Side-chain swaps in a minibinder against a nuclease

Target nuclease: MGTLIDTTDVFGNRITCTHETWMGHISCGHPIMIKNMDAVVDTIQNPEVVYQSSQNPESKVYFKESDTSSYSMYTKVVTRSISNTEGEIVSAWPQKVIKGGIGDEIYHKQD

Starting binder: DEAAAEPASARYQRLSARLLDSGLGPIARRAMRMYRRARRLARRNPSARPYERLMKRLYFKVFAPLLGRIERQQ

Predicted structure:
């Protein structure tokens, strides 16, 4: 099965998510995400902050506060590098606060 | 560019939302719950992995045809 998300993050990297990852891991683990795929895409494209993962140096953790019909919380998206210019989404869910598996801040949106 | 297809992500989200809000939604939700429960069981008991794999296959086999029905209703 193919790729459901194929977008570009704030760093210019290509970020993808497979059908199996979206439906099998993300949506089943966090059913609210089925109606909030657009929040995941937006968080990759326009994050408020991005951290390097404290658990895996090849992973990044993106946050953006989302106010959708489904929730009003941060959308947390975790990616893993495939190469220097490409990554894949491995998990995503809503969170009330910025925490969990985060290391150094590597991007912060300027207001 | 107007003939360009809707991005796969937007199409998938729209159809999935319509499925869940339709009369077919209870079927889809049941398949999701069964797979999610099987995942939790297999996490605690590795001998339940064959059951988890079965529930995963059923979930994917249920979801695609239901999305197809929703798409044809557009």
């Amino acid at each position: 099965m193919g790729t459901l998300i194929d977008t570009t993050d704030v760093f210019g990297n290509r970020i993808t998510c497979t059908h199996e990852t979206w439906m099998g891991h993300i949506s089943c683990g966090h059913p609210i995400m089925i109606k909030n795929m657009d929040a995941v895409v937006d968080t990759i494209q326009n994050p408020e902050v991005v951290y390097q993962s404290s658990q895996n140096p090849e992973s990044k953790v993106y946050f953006k506060e989302s106010d959708t019909s489904s929730y009003s919380m941060y959308t947390k998206v975790v990616t893993r590098s495939i190469s220097n210019t490409e990554g894949e989404i491995v998990s995503a869910w809503p969170q009330k606060v910025i925490k969990g598996g985060i290391g150094d801040e590597i991007y912060h949106k300027q207001d | 560019d107007e003939a360009a297809a809707e991005p796969a992500s937007a199409r998938y989200q729209r159809l999935s939302a319509r499925l869940l809000d339709s009369g077919l939604g209870p079927i889809a939700r049941r398949a999701m719950r069964m797979y999610r429960r099987a995942r939790r069981l297999a996490r605690r008991n590795p001998s339940a992995r064959p059951y988890e794999r079965l529930m995963k296959r059923l979930y994917f086999k249920v979801f695609a045809p239901l999305l197809g029905r929703i798409e044809r209703q557009q």

All structures and binding outcomes here are computed, and none comes from a measurement.

Trial 1 changes the binder by R39K, and predicted binding is about the same. On the binder's second helix, R39 hydrogen-bonds to the target's H25 and G24 backbone. Lysine keeps only the G24 bond, while binder R36 gains one to the target's C28 backbone. The H25 bond seems dispensable, and the starting design remains the running best.

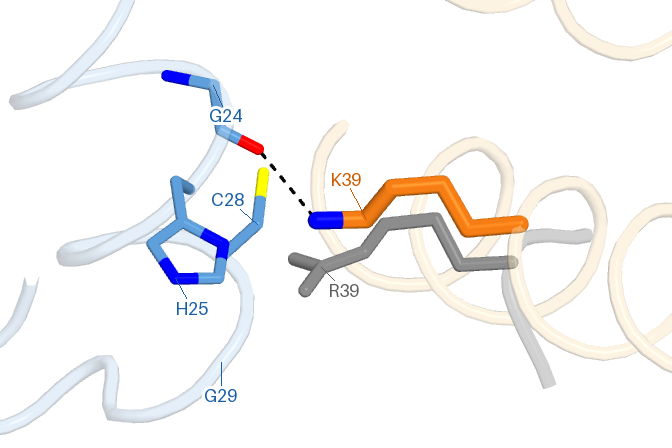
R39K beside target G24, H25, C28 and G29, with the old side chain gray, the new one orange and target residues blue. Here and below, any dashes link polar atoms that lie close in one sampled model; only those that persist from model to model count as bonds in the text.

In trial 2, the predicted effect of Q13M is weaker binding. Q13, on the first helix, lies against the target's K35 to D38, hydrogen-bonding to the backbone of K35, M37 and D38 and to the D38 side chain. Methionine has no amide to make these bonds, which may be why the variant has no reliable placement on the target.

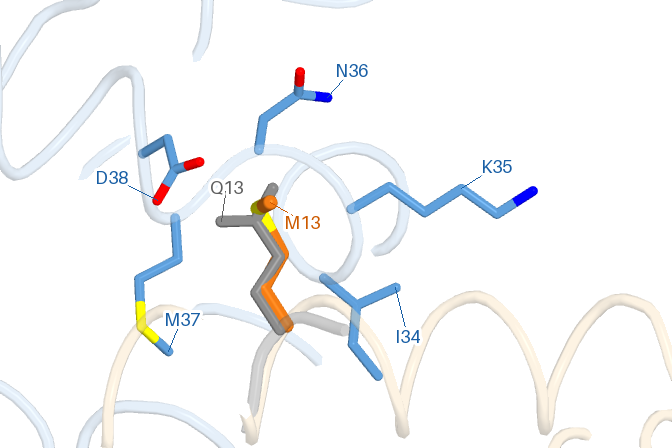
Q13M beside target K35, N36, M37 and D38.

In trial 3, the A17T variant's predicted grip is tighter than before. Both alanine and threonine at this first-helix position rest against target K35, and the bond from binder R36 to the target's C28 backbone appears again. A slightly larger side chain may fit the lysine better, though the contacts do not settle the cause. A17T joins the running best.

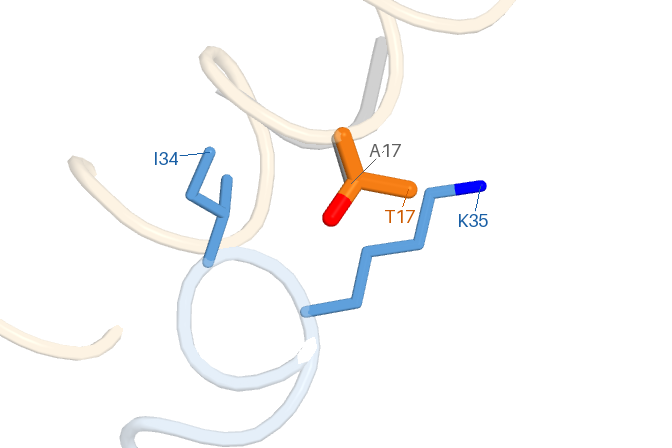
A17T beside target I34 and K35.

Trial 4 makes two swaps on the third helix, K56Y/F60N, and predicted binding declines. K56 forms a salt bridge with target E20, and F60 covers target M1, H19, E20, M23 and G24. The variant gives up both a charge pair and a broad nonpolar surface, and its position is uncertain. Their shares of the loss cannot be separated.

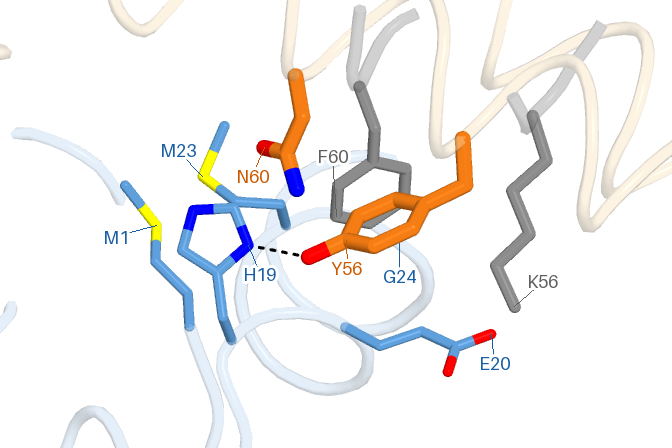
K56Y/F60N beside target M1, H19, E20, M23 and G24.

In trial 5, Y12R is expected to make binding much weaker. Y12, on the first helix, nestles among target L4, H19, W22 and M23 and hydrogen-bonds to H19. No dependable complex emerges with arginine, whose flexible, charged side chain probably suits this largely nonpolar patch poorly.

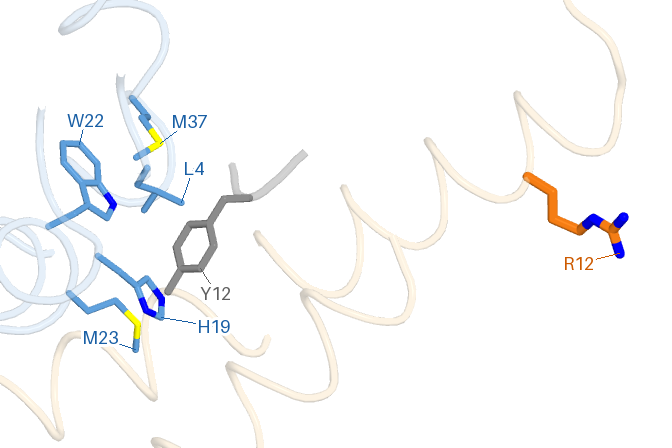
Y12R, laid onto the earlier design's pose, beside target L4, H19, W22 and M23.

In trial 6, the Q13R/Y35L variant's modelled grip is far looser, with no settled pose. Arginine replaces the Q13 amide with a bulkier, charged group. On the second helix, leucine removes the Y35 ring that touches target G24 and C28, along with its hydrogen bond to the G24 backbone. Either swap could be responsible.

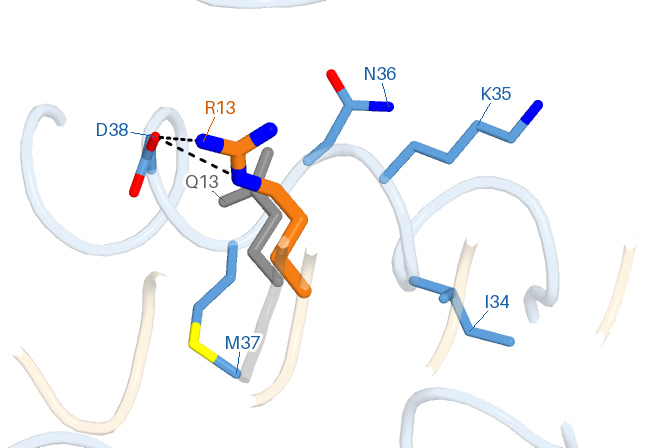
Q13R beside target K35, N36, M37 and D38.

Trial 7 introduces Q13N/R39A, and the predicted outcome is a steep decline. Asparagine keeps the amide but is one carbon shorter, so it may not reach the target backbone around M37. Alanine also removes the R39 bonds to target G24 and H25. The complex is too uncertain to show which matters more.

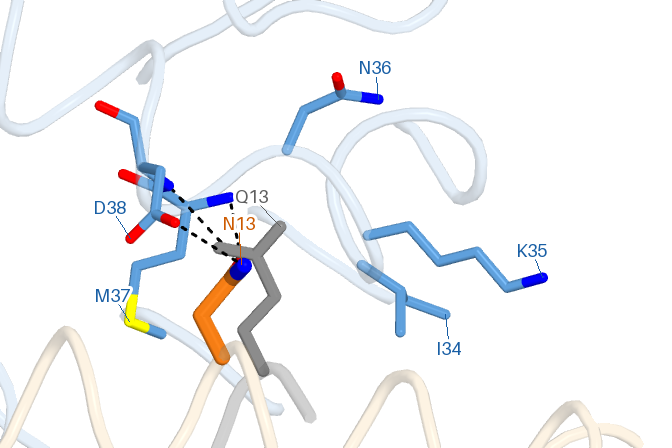
Q13N beside target K35, N36, M37 and D38.

In trial 8, the expected effect of Y12D is much weaker binding, without a trustworthy pose. Aspartate is too short to replace the ring against target L4, W22 and M23, and its charge would be costly to bury. With both charge signs faring badly, the site appears to favor a large, neutral side chain.

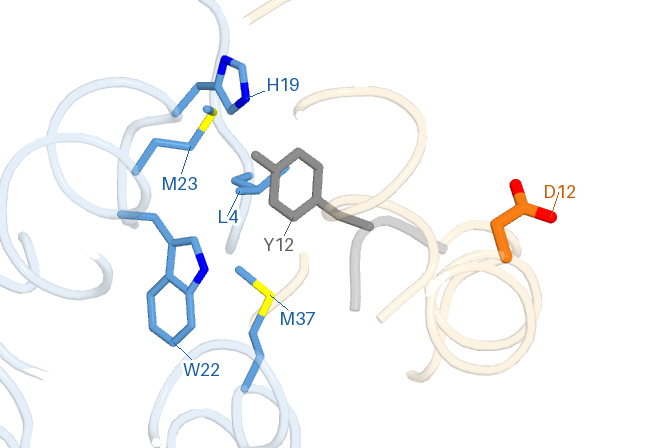
Y12D, laid onto the earlier design's pose, beside target L4, H19, W22 and M23.

In trial 9, the Y12E/T17S variant's computed grip is far looser, and its placement is unclear. Glutamate again brings charge to the Y12 site, while serine trims a methyl group beside target K35. The earlier Y12 variants make glutamate the likelier cause, but serine's effect is not isolated.

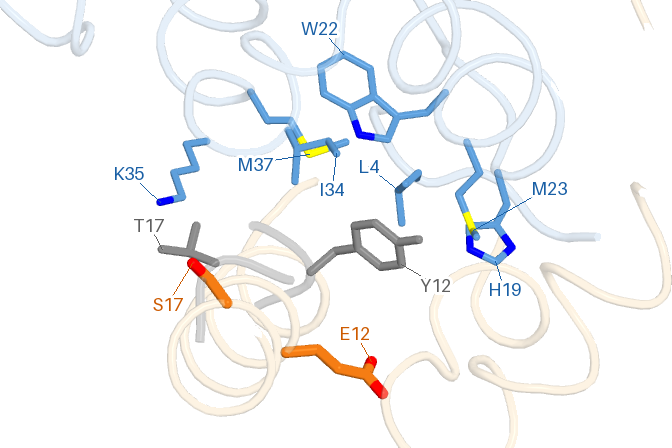
Y12E/T17S, laid onto the earlier design's pose, beside target L4, H19, W22, M23 and K35.

Trial 10 changes the binder by L20E/R39D, and predicted binding falls sharply, leaving no clear docked position. L20, on the first helix, makes a nonpolar contact with target I34 that glutamate would serve poorly. Aspartate at binder position 39 cannot donate a hydrogen bond to the target's G24 backbone as arginine and lysine can. Both may contribute.

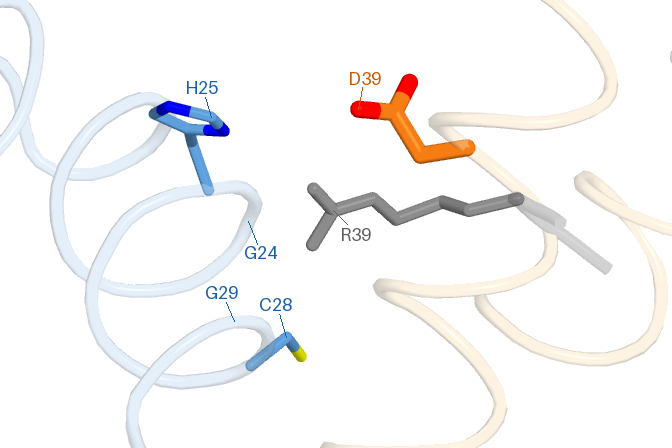
R39D, laid onto the earlier design's pose, beside target G24, H25, C28 and G29.

In trial 11, F60E is expected to make binding much weaker, and the variant finds no convincing pose. The phenyl ring that spans target H19 to G24 gives way to an acid near target E20. Lost packing and charge repulsion are both plausible causes.

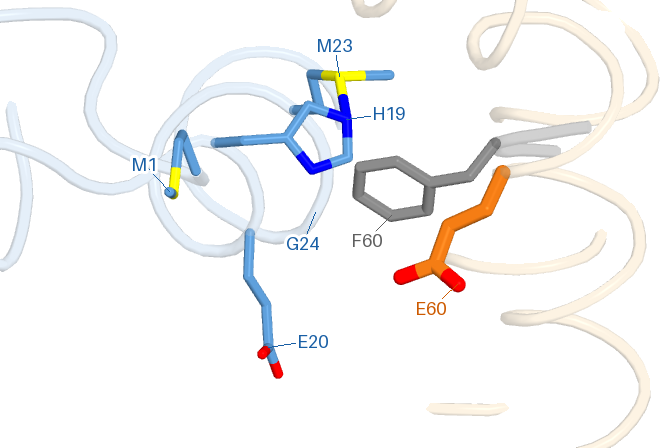
F60E beside target H19, E20, M23 and G24.

In trial 12, the Y59G variant's predicted grip is far looser. Y59, on the third helix, touches target M23 and C28 and hydrogen-bonds to the M23 backbone. Glycine has no side chain to do either job and may also destabilize the helix, which could explain why the complex is poorly defined.

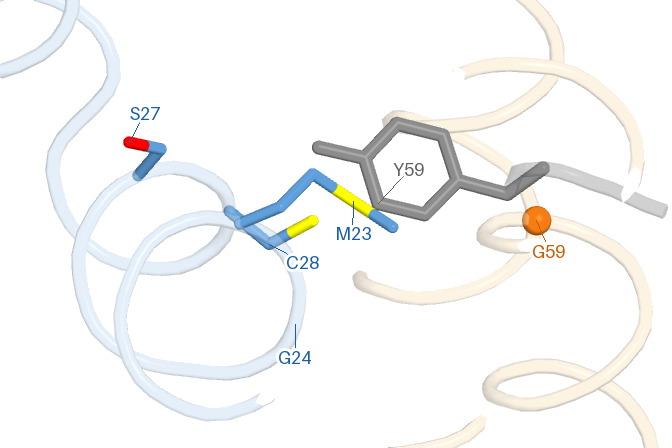
Y59G beside target M23, G24, S27 and C28.

Trial 13 introduces K56S, and predicted binding declines. Where lysine lies along target E20 and pairs with its charge, the short, neutral serine only grazes it. This single swap suggests that the salt bridge is useful.

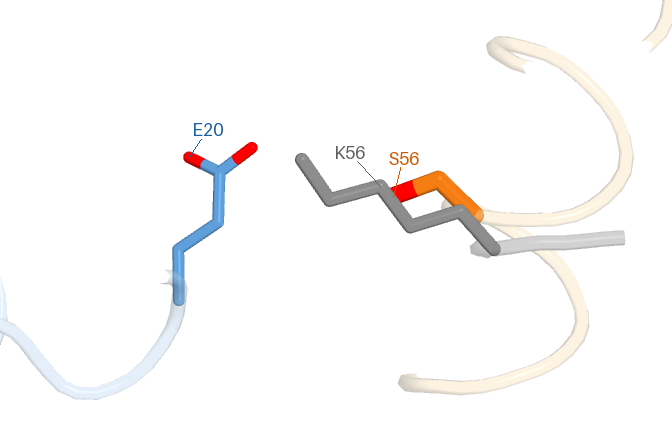
K56S beside target E20.

In trial 14, Q13M returns, now on the design carrying A17T, and its predicted effect is much weaker binding. Again no reliable pose is found. Threonine one helical turn away apparently cannot compensate for the glutamine's hydrogen bonds to target K35, M37 and D38.

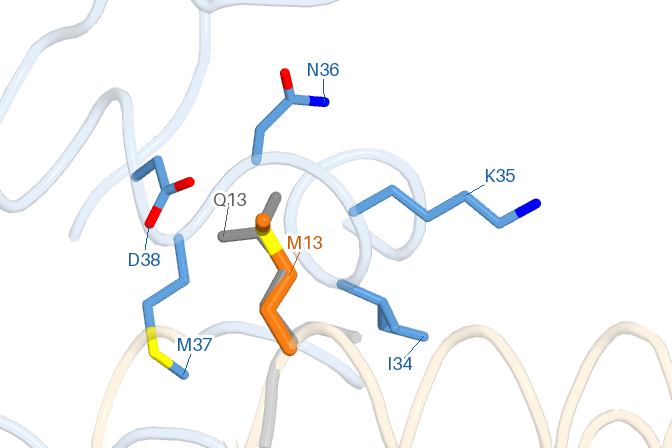
Q13M beside target K35, N36, M37 and D38.

In trial 15, the D21N/Y35P variant's modelled grip is far looser, with its position unresolved. Asparagine removes the first-helix charge that pairs with target K35. Proline takes away the tyrosine's contacts with target G24 and C28 and may kink the second helix. Neither swap is tested alone.

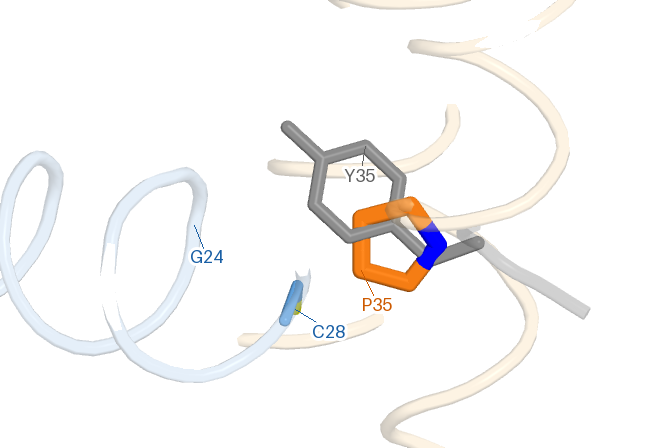
Y35P beside target G24 and C28.

Trial 16 makes the swaps T17V/M32I, and predicted binding is essentially unchanged. Valine touches target K35 as threonine does, hinting that the hydroxyl is unnecessary. On the second helix, M32 contacts target C28, P31 and I34, whereas isoleucine only brushes I34. Binder R36 and R39 gain packing on target P31 and C28, respectively, while binder K56 loses its packing on target E20. These shifts may cancel, and the running best stays.

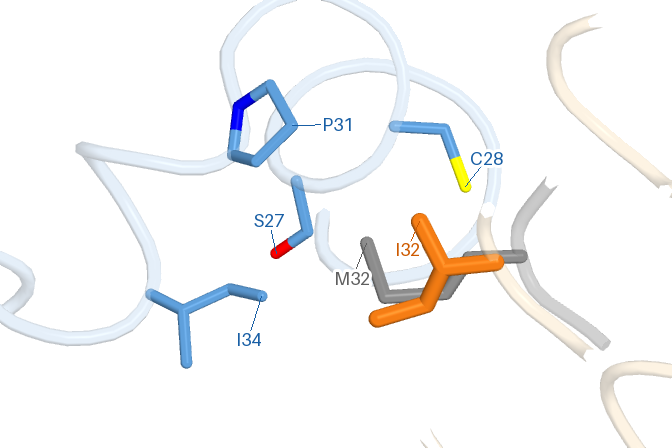
M32I beside target C28, P31 and I34.

In trial 17, the computed effect of F60H is weaker binding. Histidine keeps the contact with target M23 but loses those with M1, H19, E20 and G24. The decline is milder than with glutamate, suggesting that a smaller, more polar ring does part of phenylalanine's job.

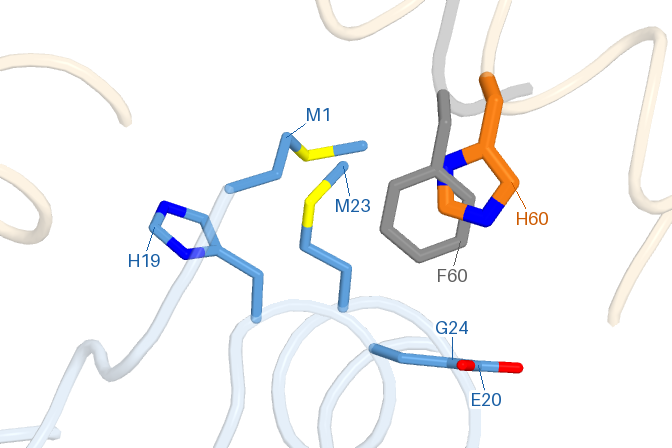
F60H beside target M1, H19, E20, M23 and G24.

In trial 18, the M32L variant's predicted grip is far tighter. Leucine keeps target C28 and P31 but lets go of I34. Binder L20 gains contact with target K35, and binder R36 with target P31. However, binder Y12 loses its bond to target H19, K56 its packing on target E20, and Y59 its contact with target C28, while binder R29 nears the like-charged target K35.

These mixed changes do not explain so large a gain. Leucine may sit better than the flexible methionine, and it favors helices more than isoleucine, which branches nearer the backbone. M32L joins the running best.

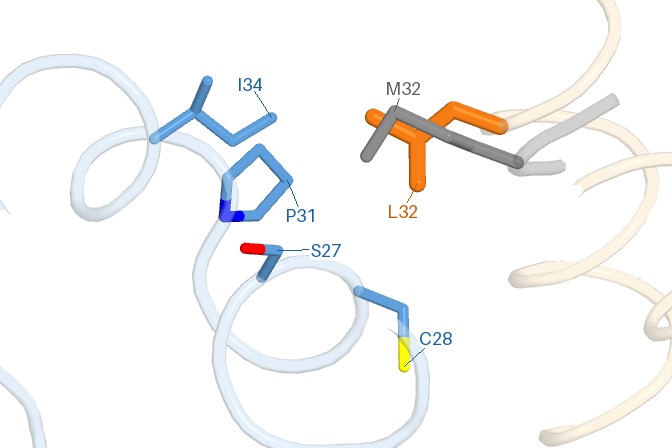
M32L beside target C28, P31 and I34.

Trial 19 changes the binder by A5G/P65V, and predicted binding improves. Position 5 lies in a loop and position 65 in the third helix, and neither touches the target steadily before or after. Removing proline might steady that helix, but the contacts offer no explanation, and neither swap can be credited alone. Both are carried forward.

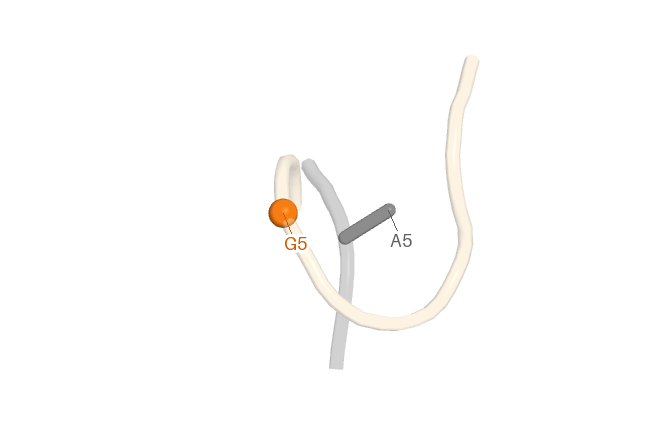
A5G, with no target residue close enough to be drawn.

The best design overall carries A5G/A17T/M32L/P65V. It has a confidently modelled interface and is predicted to bind far better than the starting design.

Final binder: DEAAGEPASARYQRLSTRLLDSGLGPIARRALRMYRRARRLARRNPSARPYERLMKRLYFKVFAVLLGRIERQQ

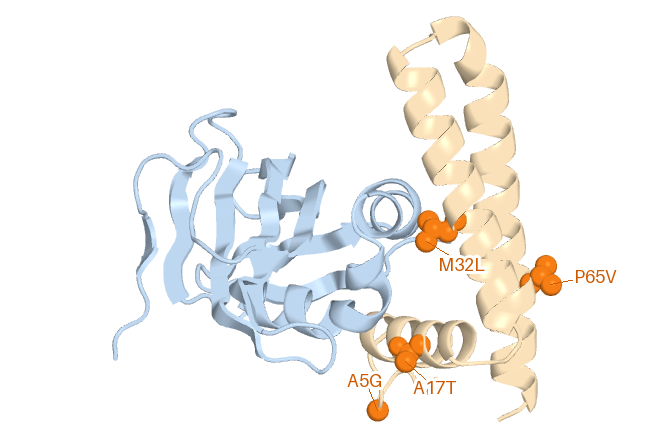
The final complex, with the target pale blue, the binder pale orange and side chains that differ from the start as orange spheres.

For this target, the predictions favor aromatic side chains around its M23: binder Y12 against target L4, H19, W22 and M23, F60 across target H19 to G24, and Y59 bonded to the M23 backbone. They also favor glutamine at binder position 13 for hydrogen bonds to target K35, M37 and D38, and lysine at 56 opposite target E20. Leucine at 32 suits target C28 and P31, and threonine, or possibly valine, at 17 suits target K35. Binder position 39 accepts arginine or lysine.

Binder L20 against target I34, D21 paired with target K35, and Y35 against target G24 and C28 seem worth keeping, though they are changed only alongside other swaps. Binder S9 and F63 also touch the target but are untested. The predictions argue against charge at binder position 12, smaller polar or acidic residues at 60, replacing the glutamine at 13, and cutting back the side chains at 56 or 59.